The target is a DUF3347 domain-containing protein from Maribacter sp. 4G9.

Target sequence: MELSKNTQSIFQKSLKPYLKMKDAFVDSDAINTSAFAKETLEEIQLIRESELGTMEKSHVAKIKKMLGAISENDDIENQRSHFVLLNQNMVPIVMNIDNIDPKVFIQKCPMANNNKGAFWISADTEIRNPYYGDAMLTCGSVIDTVQ

Starting minibinder sequence: QNPFFEDFDFDEASFGITEEDLEEYVRLQFEDPEELRELLREAGYSRGNIRYIMIQAEAILEKAIAYALKNQ

Predicted structure:
Amino acid sequence: MELSKNTQSIFQKSLKPYLKMKDAFVDSDAINTSAFAKETLEEIQLIRESELGTMEKSHVAKIKKMLGAISENDDIENQRSHFVLLNQNMVPIVMNIDNIDPKVFIQKCPMANNNKGAFWISADTEIRNPYYGDAMLTCGSVIDTVQ
Amino acid sequence: QNPFFEDFDFDEASFGITEEDLEEYVRLQFEDPEELRELLREAGYSRGNIRYIMIQAEAILEKAIAYALKNQ
């Protein structure tokens, strides 16, 4: 999928609140996770559907739905299940952003999501797992760099 | 349906990939990843989508190999 320049700019701006949400997941902080999910959703809602191809529309619709679900929830485990699905749609879009700055890292824990694996995006190569928090903080690895 | 596909939340249908296509991509990822990359480029996928599809095909392949070794 090829993204318009405007769509790429909006997704890149959304990464700032997204990364704060990811850090809140790491801390098992449902209140801040919800707040940063709402901020991320507000950025994603600026995307113009007319600028999206079919695959992009599907990904964006699921991203909005999952961010909405996270923002309306106060249970970290339910939020984490939505975070799994959010990243399944966020990652393929982020991999299509040109000249992302600062660069980001696609990270994955193979044990997360009932051993089906789960992704997240980080500004840092250090593994701080958002699906387990302190229970398995270092579960994962960097699988790609987007820049 | 291939039982290894049930162990993943790839959602290949959203990429226009049938189950039969995915089986071929997993096989090519094992046999010749560069051929898979070229096949996907010729199919019209963007660079980022090719990267993502190949990552998922590799993950499925790794589980299939591990399962086969465990059940020998």

Nothing here has been measured: every structure and every effect on binding is a model's prediction.

Q: If you try D7N in the binder, what outcome for binding do you anticipate?

A: Essentially no change is predicted. The binder's Asp7, in the first helix, only grazes the target's Lys116, and Asn7 does the same. The replacement keeps the side chain's size and removes its negative charge, which seems to matter little in this setting. The starting design remains the baseline, the best design so far, on which each round builds.

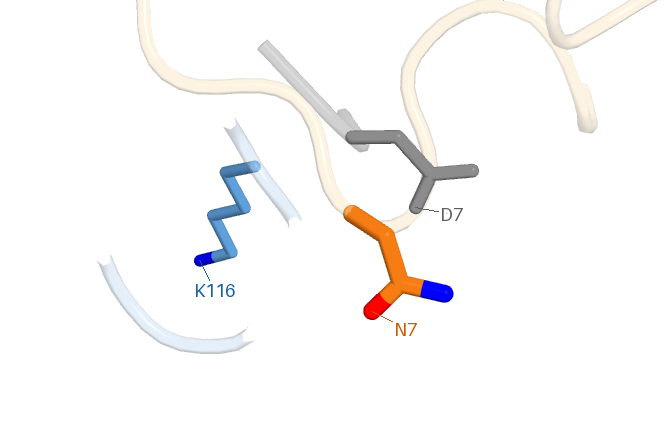
D7N beside the target's Lys116, with the old side chain in gray, the new one in orange and target residues in blue. The close-ups each come from a single predicted structure, whose polar contacts are dashed; only those that persist from model to model count as bonds in the text.

Q: After F15V+R51Q, how well is this binder expected to bind?

A: Probably about as well as before, so the baseline stays. The binder's loop residue Phe15 rests on the target's Met55, His59 and Pro92, while the smaller Val15 reaches only Met55. In the fourth helix, Arg51 lies against the target's Met95 and forms a salt bridge with Asp144; neutral Gln51 merely brushes Val91, Met95 and Phe119.

The binder also shifts. Its Arg47 leaves the target's Asp98 and takes over the contacts with Met95 and Asp144, which may offset the losses. Its Asn49 gains a hydrogen bond to the target's Glu56, while Asp9 loses its bond to Asn113 and Asp11 its salt bridge to Lys62.

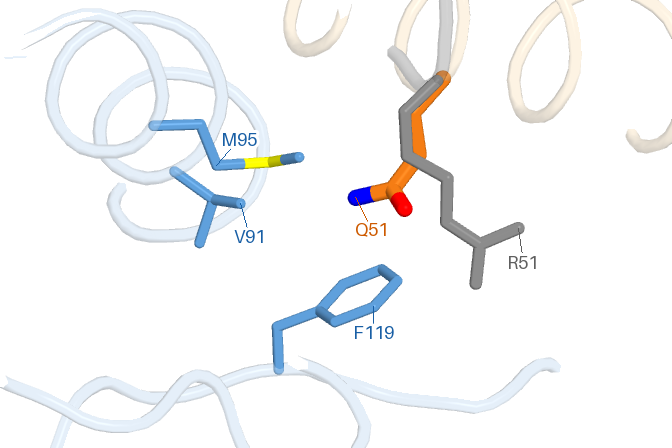
R51Q in superimposed models, with the target's Val91, Met95 and Phe119.

Q: Is S14Y+Y52A worth making in the binder?

A: Probably not; binding is predicted to fall sharply, and the pair is dropped. In the baseline, the binder's Tyr52, on the fourth helix, sits against a hydrophobic patch formed by the target's Val91, Pro92 and Phe119. Loop residue Ser14 skims the target's Met55, Ser58, His59 and Lys62. The variant cannot be placed reliably on the target. Alanine may leave the patch uncovered, or a tyrosine at 14 may crowd the surface, and this round cannot separate the two.

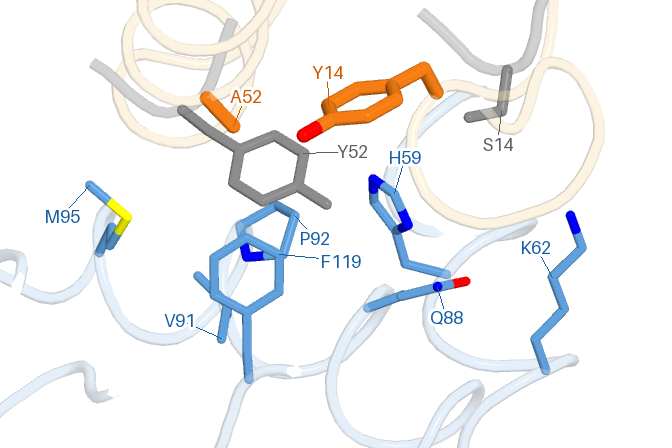
Y52A and S14Y with the target's His59, Lys62, Gln88, Val91, Pro92, Met95 and Phe119.

Q: Is it true that Y52E+K63R would leave predicted binding unaffected?

A: No, it is expected to drop steeply, and the baseline holds. The model finds no dependable arrangement for this complex. Glutamate puts a charge where the binder's Tyr52 meets nonpolar target residues, which is usually costly. Farther along the helix, Lys63 donates a hydrogen bond to the backbone of the target's Asn115, something arginine could in principle do too. Losing Tyr52 is the likelier cause, given the previous round, but neither round changes it alone.

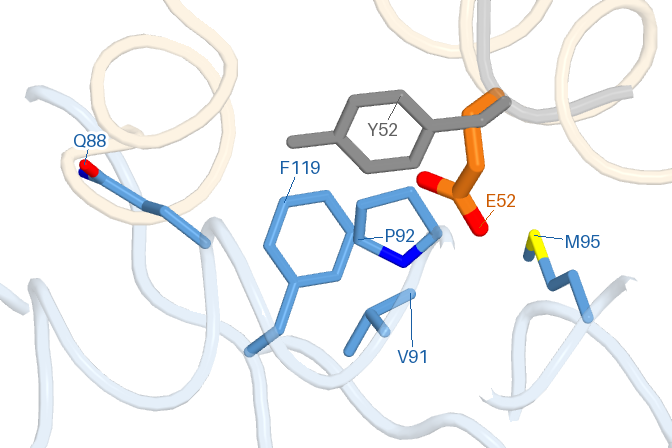
Y52E overlaid on the baseline complex, with the target's Gln88, Val91, Pro92, Met95 and Phe119.

Q: If we make D9N, do we lose predicted affinity?

A: No, it is kept at about the same level, and the baseline is unchanged. The binder's loop residue Asp9 hydrogen-bonds to the target's Gln88 and Asn113 and leans on Lys116. Asn9 gives up the Lys116 contact and a backbone bond to Gln88, but still bonds to Gln88 and Asn113 and adds a bond to the backbone of Gly117. A polar group with the same reach appears sufficient here, even without the charge.

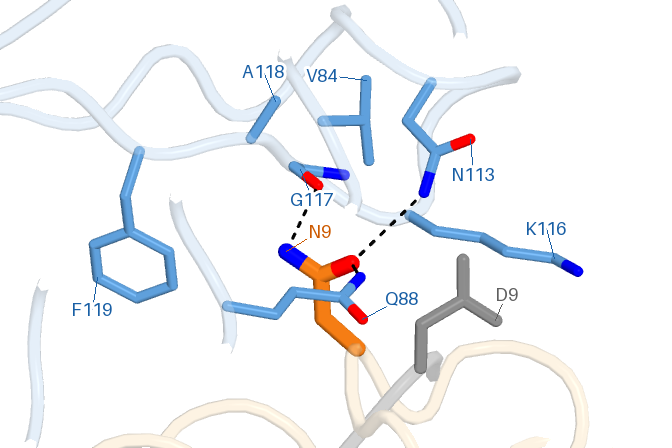
D9N among the target's Val84, Gln88, Asn113, Lys116, Gly117, Ala118 and Phe119.

Q: What would you anticipate for binding if you tried D9S+Q56F?

A: A large decline is predicted, so neither replacement is kept. No trustworthy complex emerges from which to read new contacts. Serine may be too short to span the target's Gln88 and Asn113 as the binder's Asp9 does. Gln56, on the fourth helix, lies against the target's Phe119, and although another aromatic ring might seem a good partner, it may not fit. Either change could be responsible.

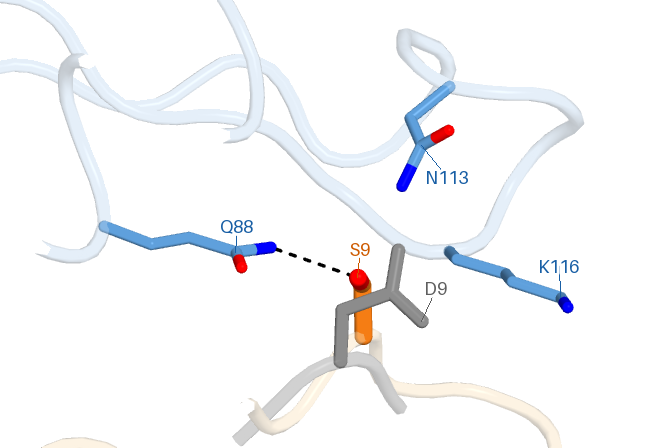
D9S with the target's Gln88, Asn113 and Lys116.

Q: How well is the binder likely to bind after S46E?

A: Probably much as before, and the baseline keeps its serine. Ser46, in the loop leading into the fourth helix, hydrogen-bonds to the target's Asn96. The longer Glu46 instead lies along the target's Met1 and Glu2 and bonds to their backbone, but it also comes near the like charge of Glu56. The gains and costs plausibly cancel.

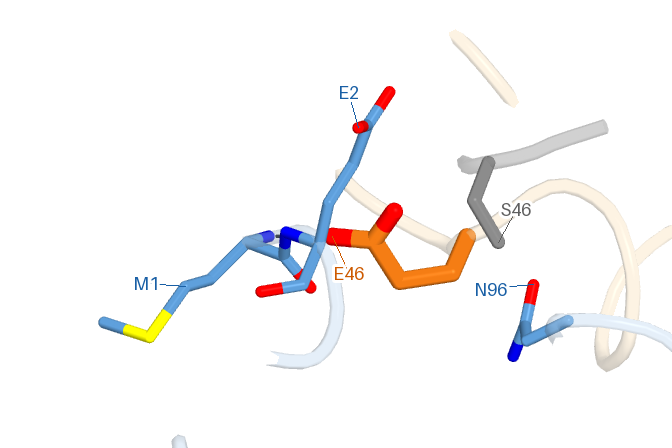
S46E with the target's Met1, Glu2 and Asn96.

Q: Suppose we consider I55T for the binder. Is it worth it?

A: Probably not; a large fall in binding is predicted, and Ile55 stays. From the fourth helix, this isoleucine nestles against the target's Phe119 and Ile143. Threonine is similarly branched but shorter and polar, and it makes only glancing contact with Met95, Ile143 and Asp144. The salt bridge from the binder's Asp11 to the target's Lys62 also disappears. With just one residue changed, this is good evidence that the spot favors a substantial hydrophobic side chain.

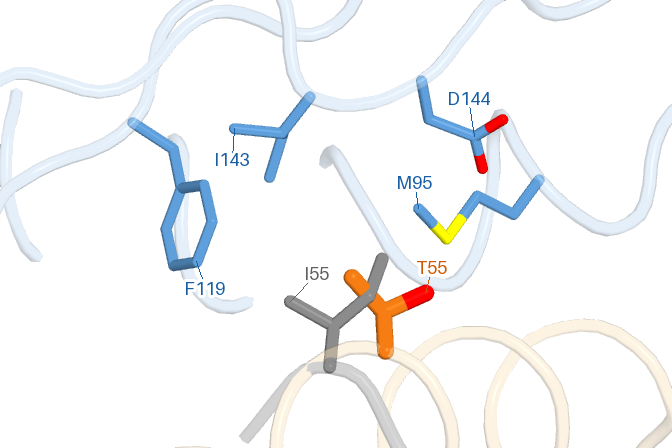
I55T with the target's Met95, Phe119, Ile143 and Asp144.

Q: Is it true that Q56G would make no difference to modelled binding?

A: No, binding is expected to drop, so the replacement is set aside. The binder's Gln56 covers part of the target's Phe119, whereas Gly56 makes no lasting contact. Elsewhere, the binder's Tyr52 gains contact with the target's Gln88, and Asp9 loses its hydrogen bond to Asn113. Uncovering Phe119 probably contributes to the decline, and glycine's flexibility may also loosen the helix.

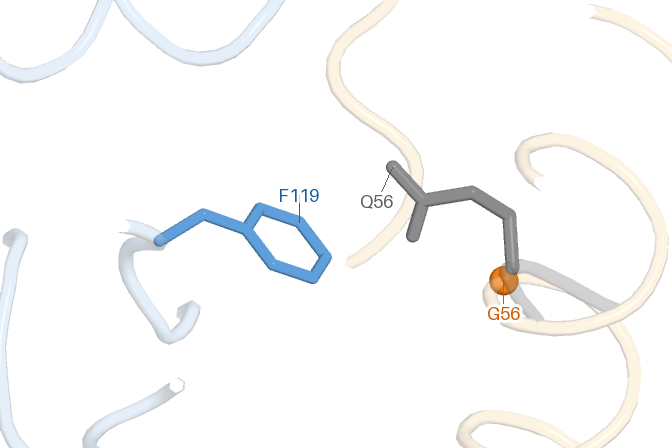
Q56G beside the target's Phe119.

Q: If we make Y45F+S46A, does the model say we lose affinity?

A: No, predicted affinity is roughly kept, and the baseline stands. Each replacement removes a hydroxyl from the same binder loop. Phe45 rests on the target's Met55 just as Tyr45 does, suggesting that the ring makes this contact. Ala46 gives up serine's hydrogen bond to the target's Asn96 and only skims it and Met1, while the binder's Arg47 gains a salt bridge to Glu2. As with S46E, the serine's bond looks replaceable.

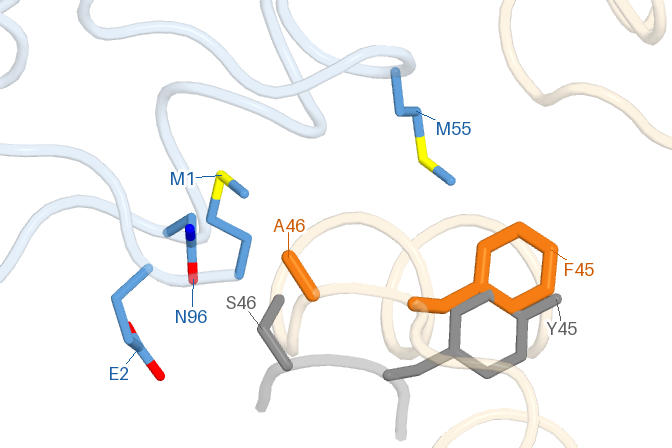
S46A and Y45F with the target's Met1, Glu2, Met55 and Asn96.

Q: If you try D11V, what do you anticipate for binding?

A: A decline is predicted, and Asp11 is retained. This binder loop residue forms a salt bridge with the target's Lys62, while Val11 finds no steady partner. Other contacts move too: the binder's Asp9 loses the target's Asn113, Phe15 loses His59, Ile55 trades Ile143 for Asp144, and Phe10 gains Gln88. Since the salt bridge vanishes without a net cost in F15V+R51Q, the wider disturbance may matter more than the bridge itself.

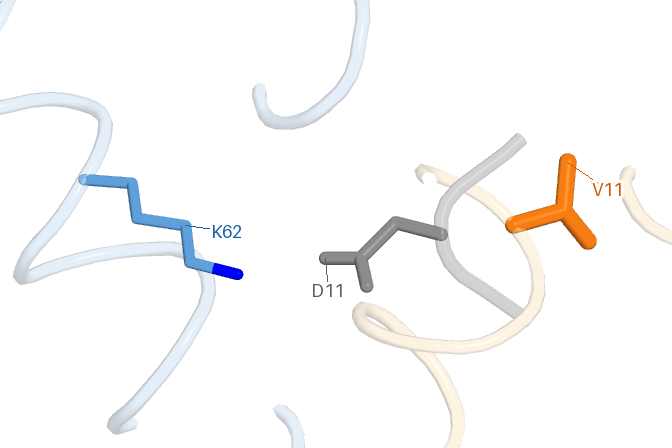
D11V beside the target's Lys62.

Q: After D11S+R51N, how well should we expect the binder to bind?

A: Probably far less well than before, so the baseline is kept. The model cannot settle on a convincing complex. These short, neutral side chains remove the charges that pair the binder's Asp11 with the target's Lys62 and its Arg51 with Asp144, and asparagine offers less surface to Met95. F15V+R51Q also loses both original bridges, but there Arg47 steps in. Such compensation may be missing here, though neither replacement can be singled out.

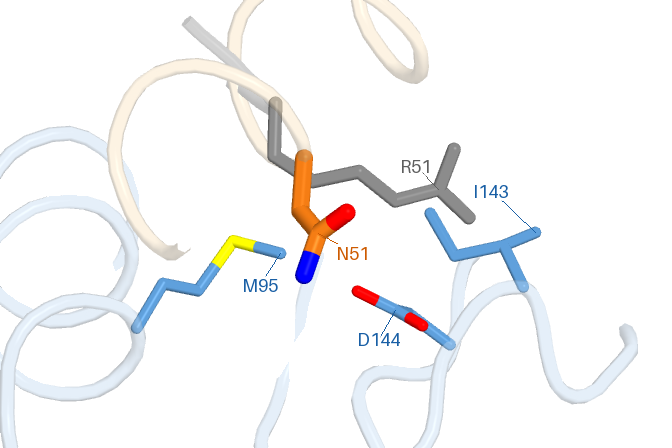
R51N with the target's Met95, Ile143 and Asp144.

Q: What about G48Y in the binder: is it worth making?

A: Probably not; binding is predicted to fall a long way, and the glycine stays. The binder's Gly48, near the start of the fourth helix, comes close enough to hydrogen-bond to the target's Asn96 through its backbone. With Tyr48, the binder's position on the target becomes uncertain. The natural inference is that this close approach leaves no room for a large ring.

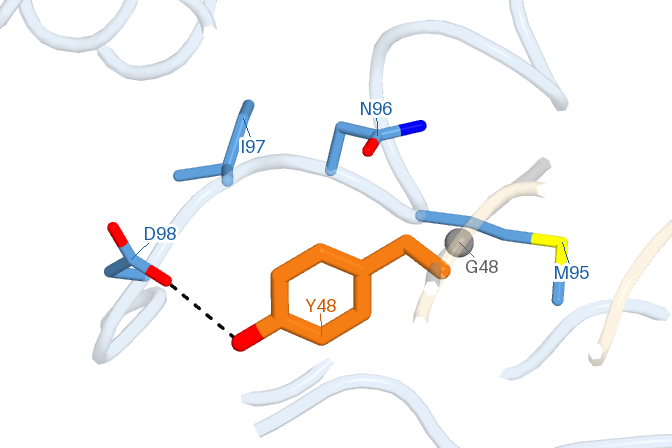
G48Y with the target's Met95, Asn96, Ile97 and Asp98.

Q: Is it true that N49D would leave predicted binding as it is?

A: No, it is expected to rise, and this design becomes the baseline. The binder's Asn49, in the fourth helix, lies against the target's Met55. Asp49 instead forms a hydrogen bond with His59, and the binder's Ser14 gains one with the target's Lys62. Aspartate is about the same size as asparagine but is a stronger hydrogen-bond acceptor, which plausibly suits the histidine.

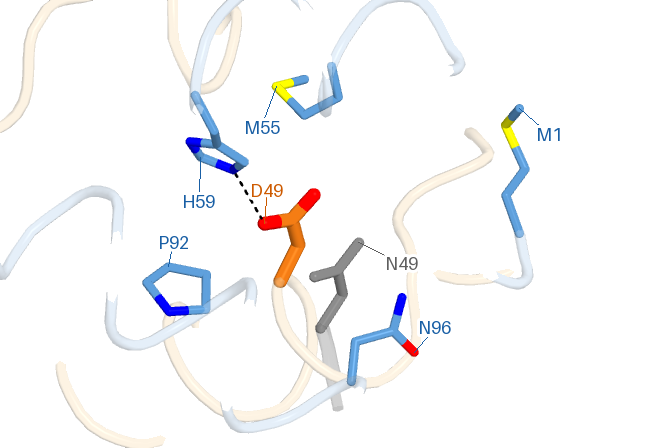
N49D with the target's Met1, Met55, His59, Pro92 and Asn96.

Q: If we add Y25A+I50V to the baseline carrying N49D, do we lose predicted affinity?

A: Yes, it falls, and the pair is not carried forward. Neither position, 25 in the binder's second helix or 50 in its fourth, touches the target consistently before or after. The binder's Asp11 even gains a hydrogen bond to the target's Asn89, so the contacts do not explain the decline. Both side chains shrink, which might weaken the binder's own packing.

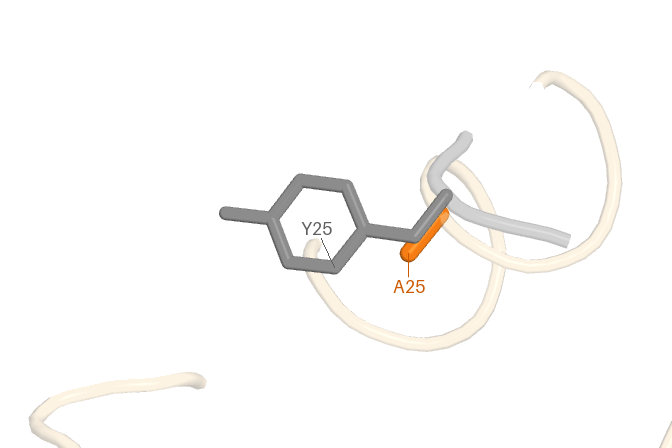
Y25A in the binder, with no target residue near enough to be drawn.

Q: If you try D7N again, now with Asp49 present, what outcome do you anticipate?

A: A decline in binding is predicted, so Asp7 stays. In this baseline the binder's Asp7 sits firmly against the target's Lys116, while Asn7 only grazes it. The negative charge may help sustain that closer contact. In the starting design the contact is already faint, which could explain why the same replacement makes no difference there.

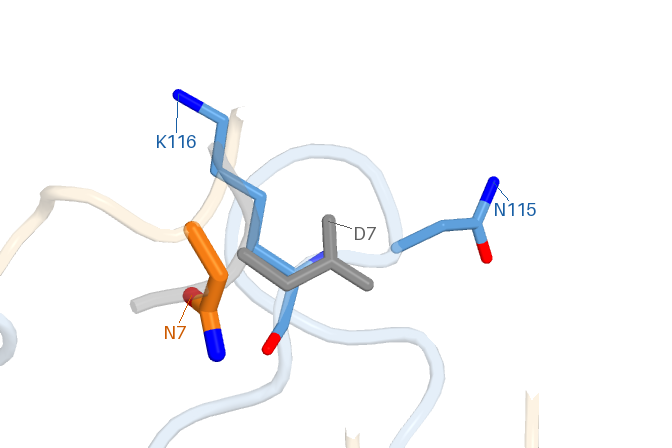
D7N with the target's Asn115 and Lys116.

Q: After F8V+Q29M, how well is the binder expected to bind?

A: Probably far better than before, and both replacements join N49D in the baseline. The binder's loop residue Phe8 has no stable target contact, and Val8 just brushes the target's Lys116. Position 29, in the second helix, makes no steady contact as either glutamine or methionine.

The binder's Arg51 gains a hydrogen bond to the backbone of the target's Ile143, yet Asp11 loses its bridge to Lys62, and Ser14 its bonds to Lys62 and Asn89. These contacts hardly account for so large a gain. A better-organized binder is one possibility, and neither replacement can take the credit alone.

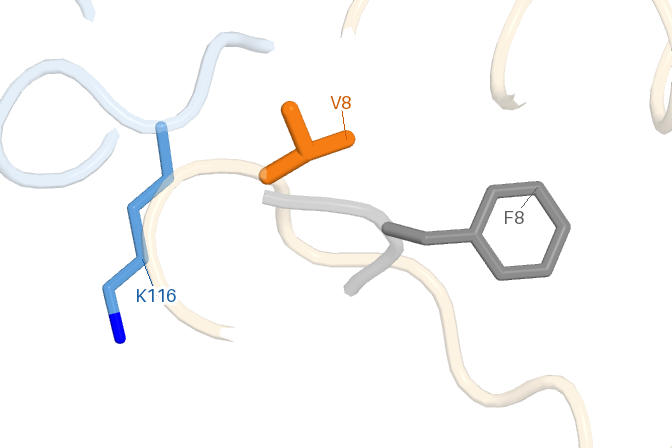
F8V beside the target's Lys116.

Q: Would D9E be worth making in this baseline?

A: Probably not; binding is predicted to fall, and Asp9 is kept. The binder's Glu9 still hydrogen-bonds to the target's Asn113 and leans on Lys116, even adding a backbone-to-backbone bond there. However, it loses aspartate's bond to Gln88, and the binder's Arg51 loses its bond to the backbone of the target's Ile143. Taken with D9N, this suggests that side-chain length matters more here than charge.

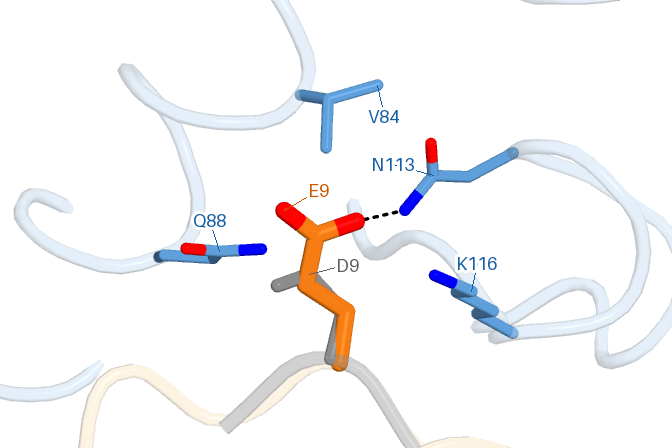
D9E with the target's Val84, Gln88, Asn113 and Lys116.

The best design overall carries F8V+Q29M+N49D. It is predicted to bind far better than the starting design, with a confidently modelled interface.

Final sequence: QNPFFEDVDFDEASFGITEEDLEEYVRLMFEDPEELRELLREAGYSRGDIRYIMIQAEAILEKAIAYALKNQ

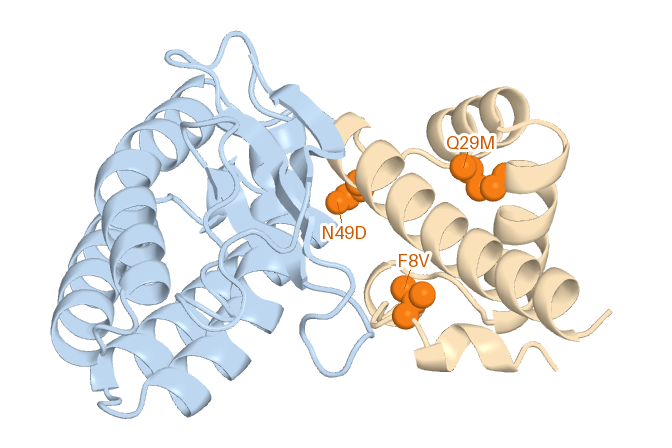
The whole final complex, with the target in pale blue, the binder in pale orange and the side chains that differ from the start as orange spheres.

For this target, the predictions favor a binder whose fourth helix covers the hydrophobic surface of the target's Pro92, Met95, Phe119 and Ile143. Binder position 55 favors a sizeable nonpolar residue such as isoleucine, and 56 favors glutamine over glycine. Tyrosine looks right to keep at 52, though that evidence comes from paired replacements. Position 48 appears to need little bulk, as glycine provides.

Around that patch, the predictions favor well-placed polar groups: aspartate at binder position 49 for the target's His59, aspartate or asparagine at 9 for Gln88 and Asn113, and aspartate at 7 near Lys116. The best design also pairs its Arg47 with the target's Asp98 and its Arg51 with Asp144, lays Phe15 on Met55 and His59, and bonds Lys63 to the backbone of Asn115. Positions 45 and 46 tolerate the changes tried, and Val8 and Met29 are best kept together.

The predictions argue against a small polar residue at 55, a large ring at 48, a longer acid at 9, valine at 11, and trimming Tyr25 and Ile50 together, even though neither makes steady contact with the target.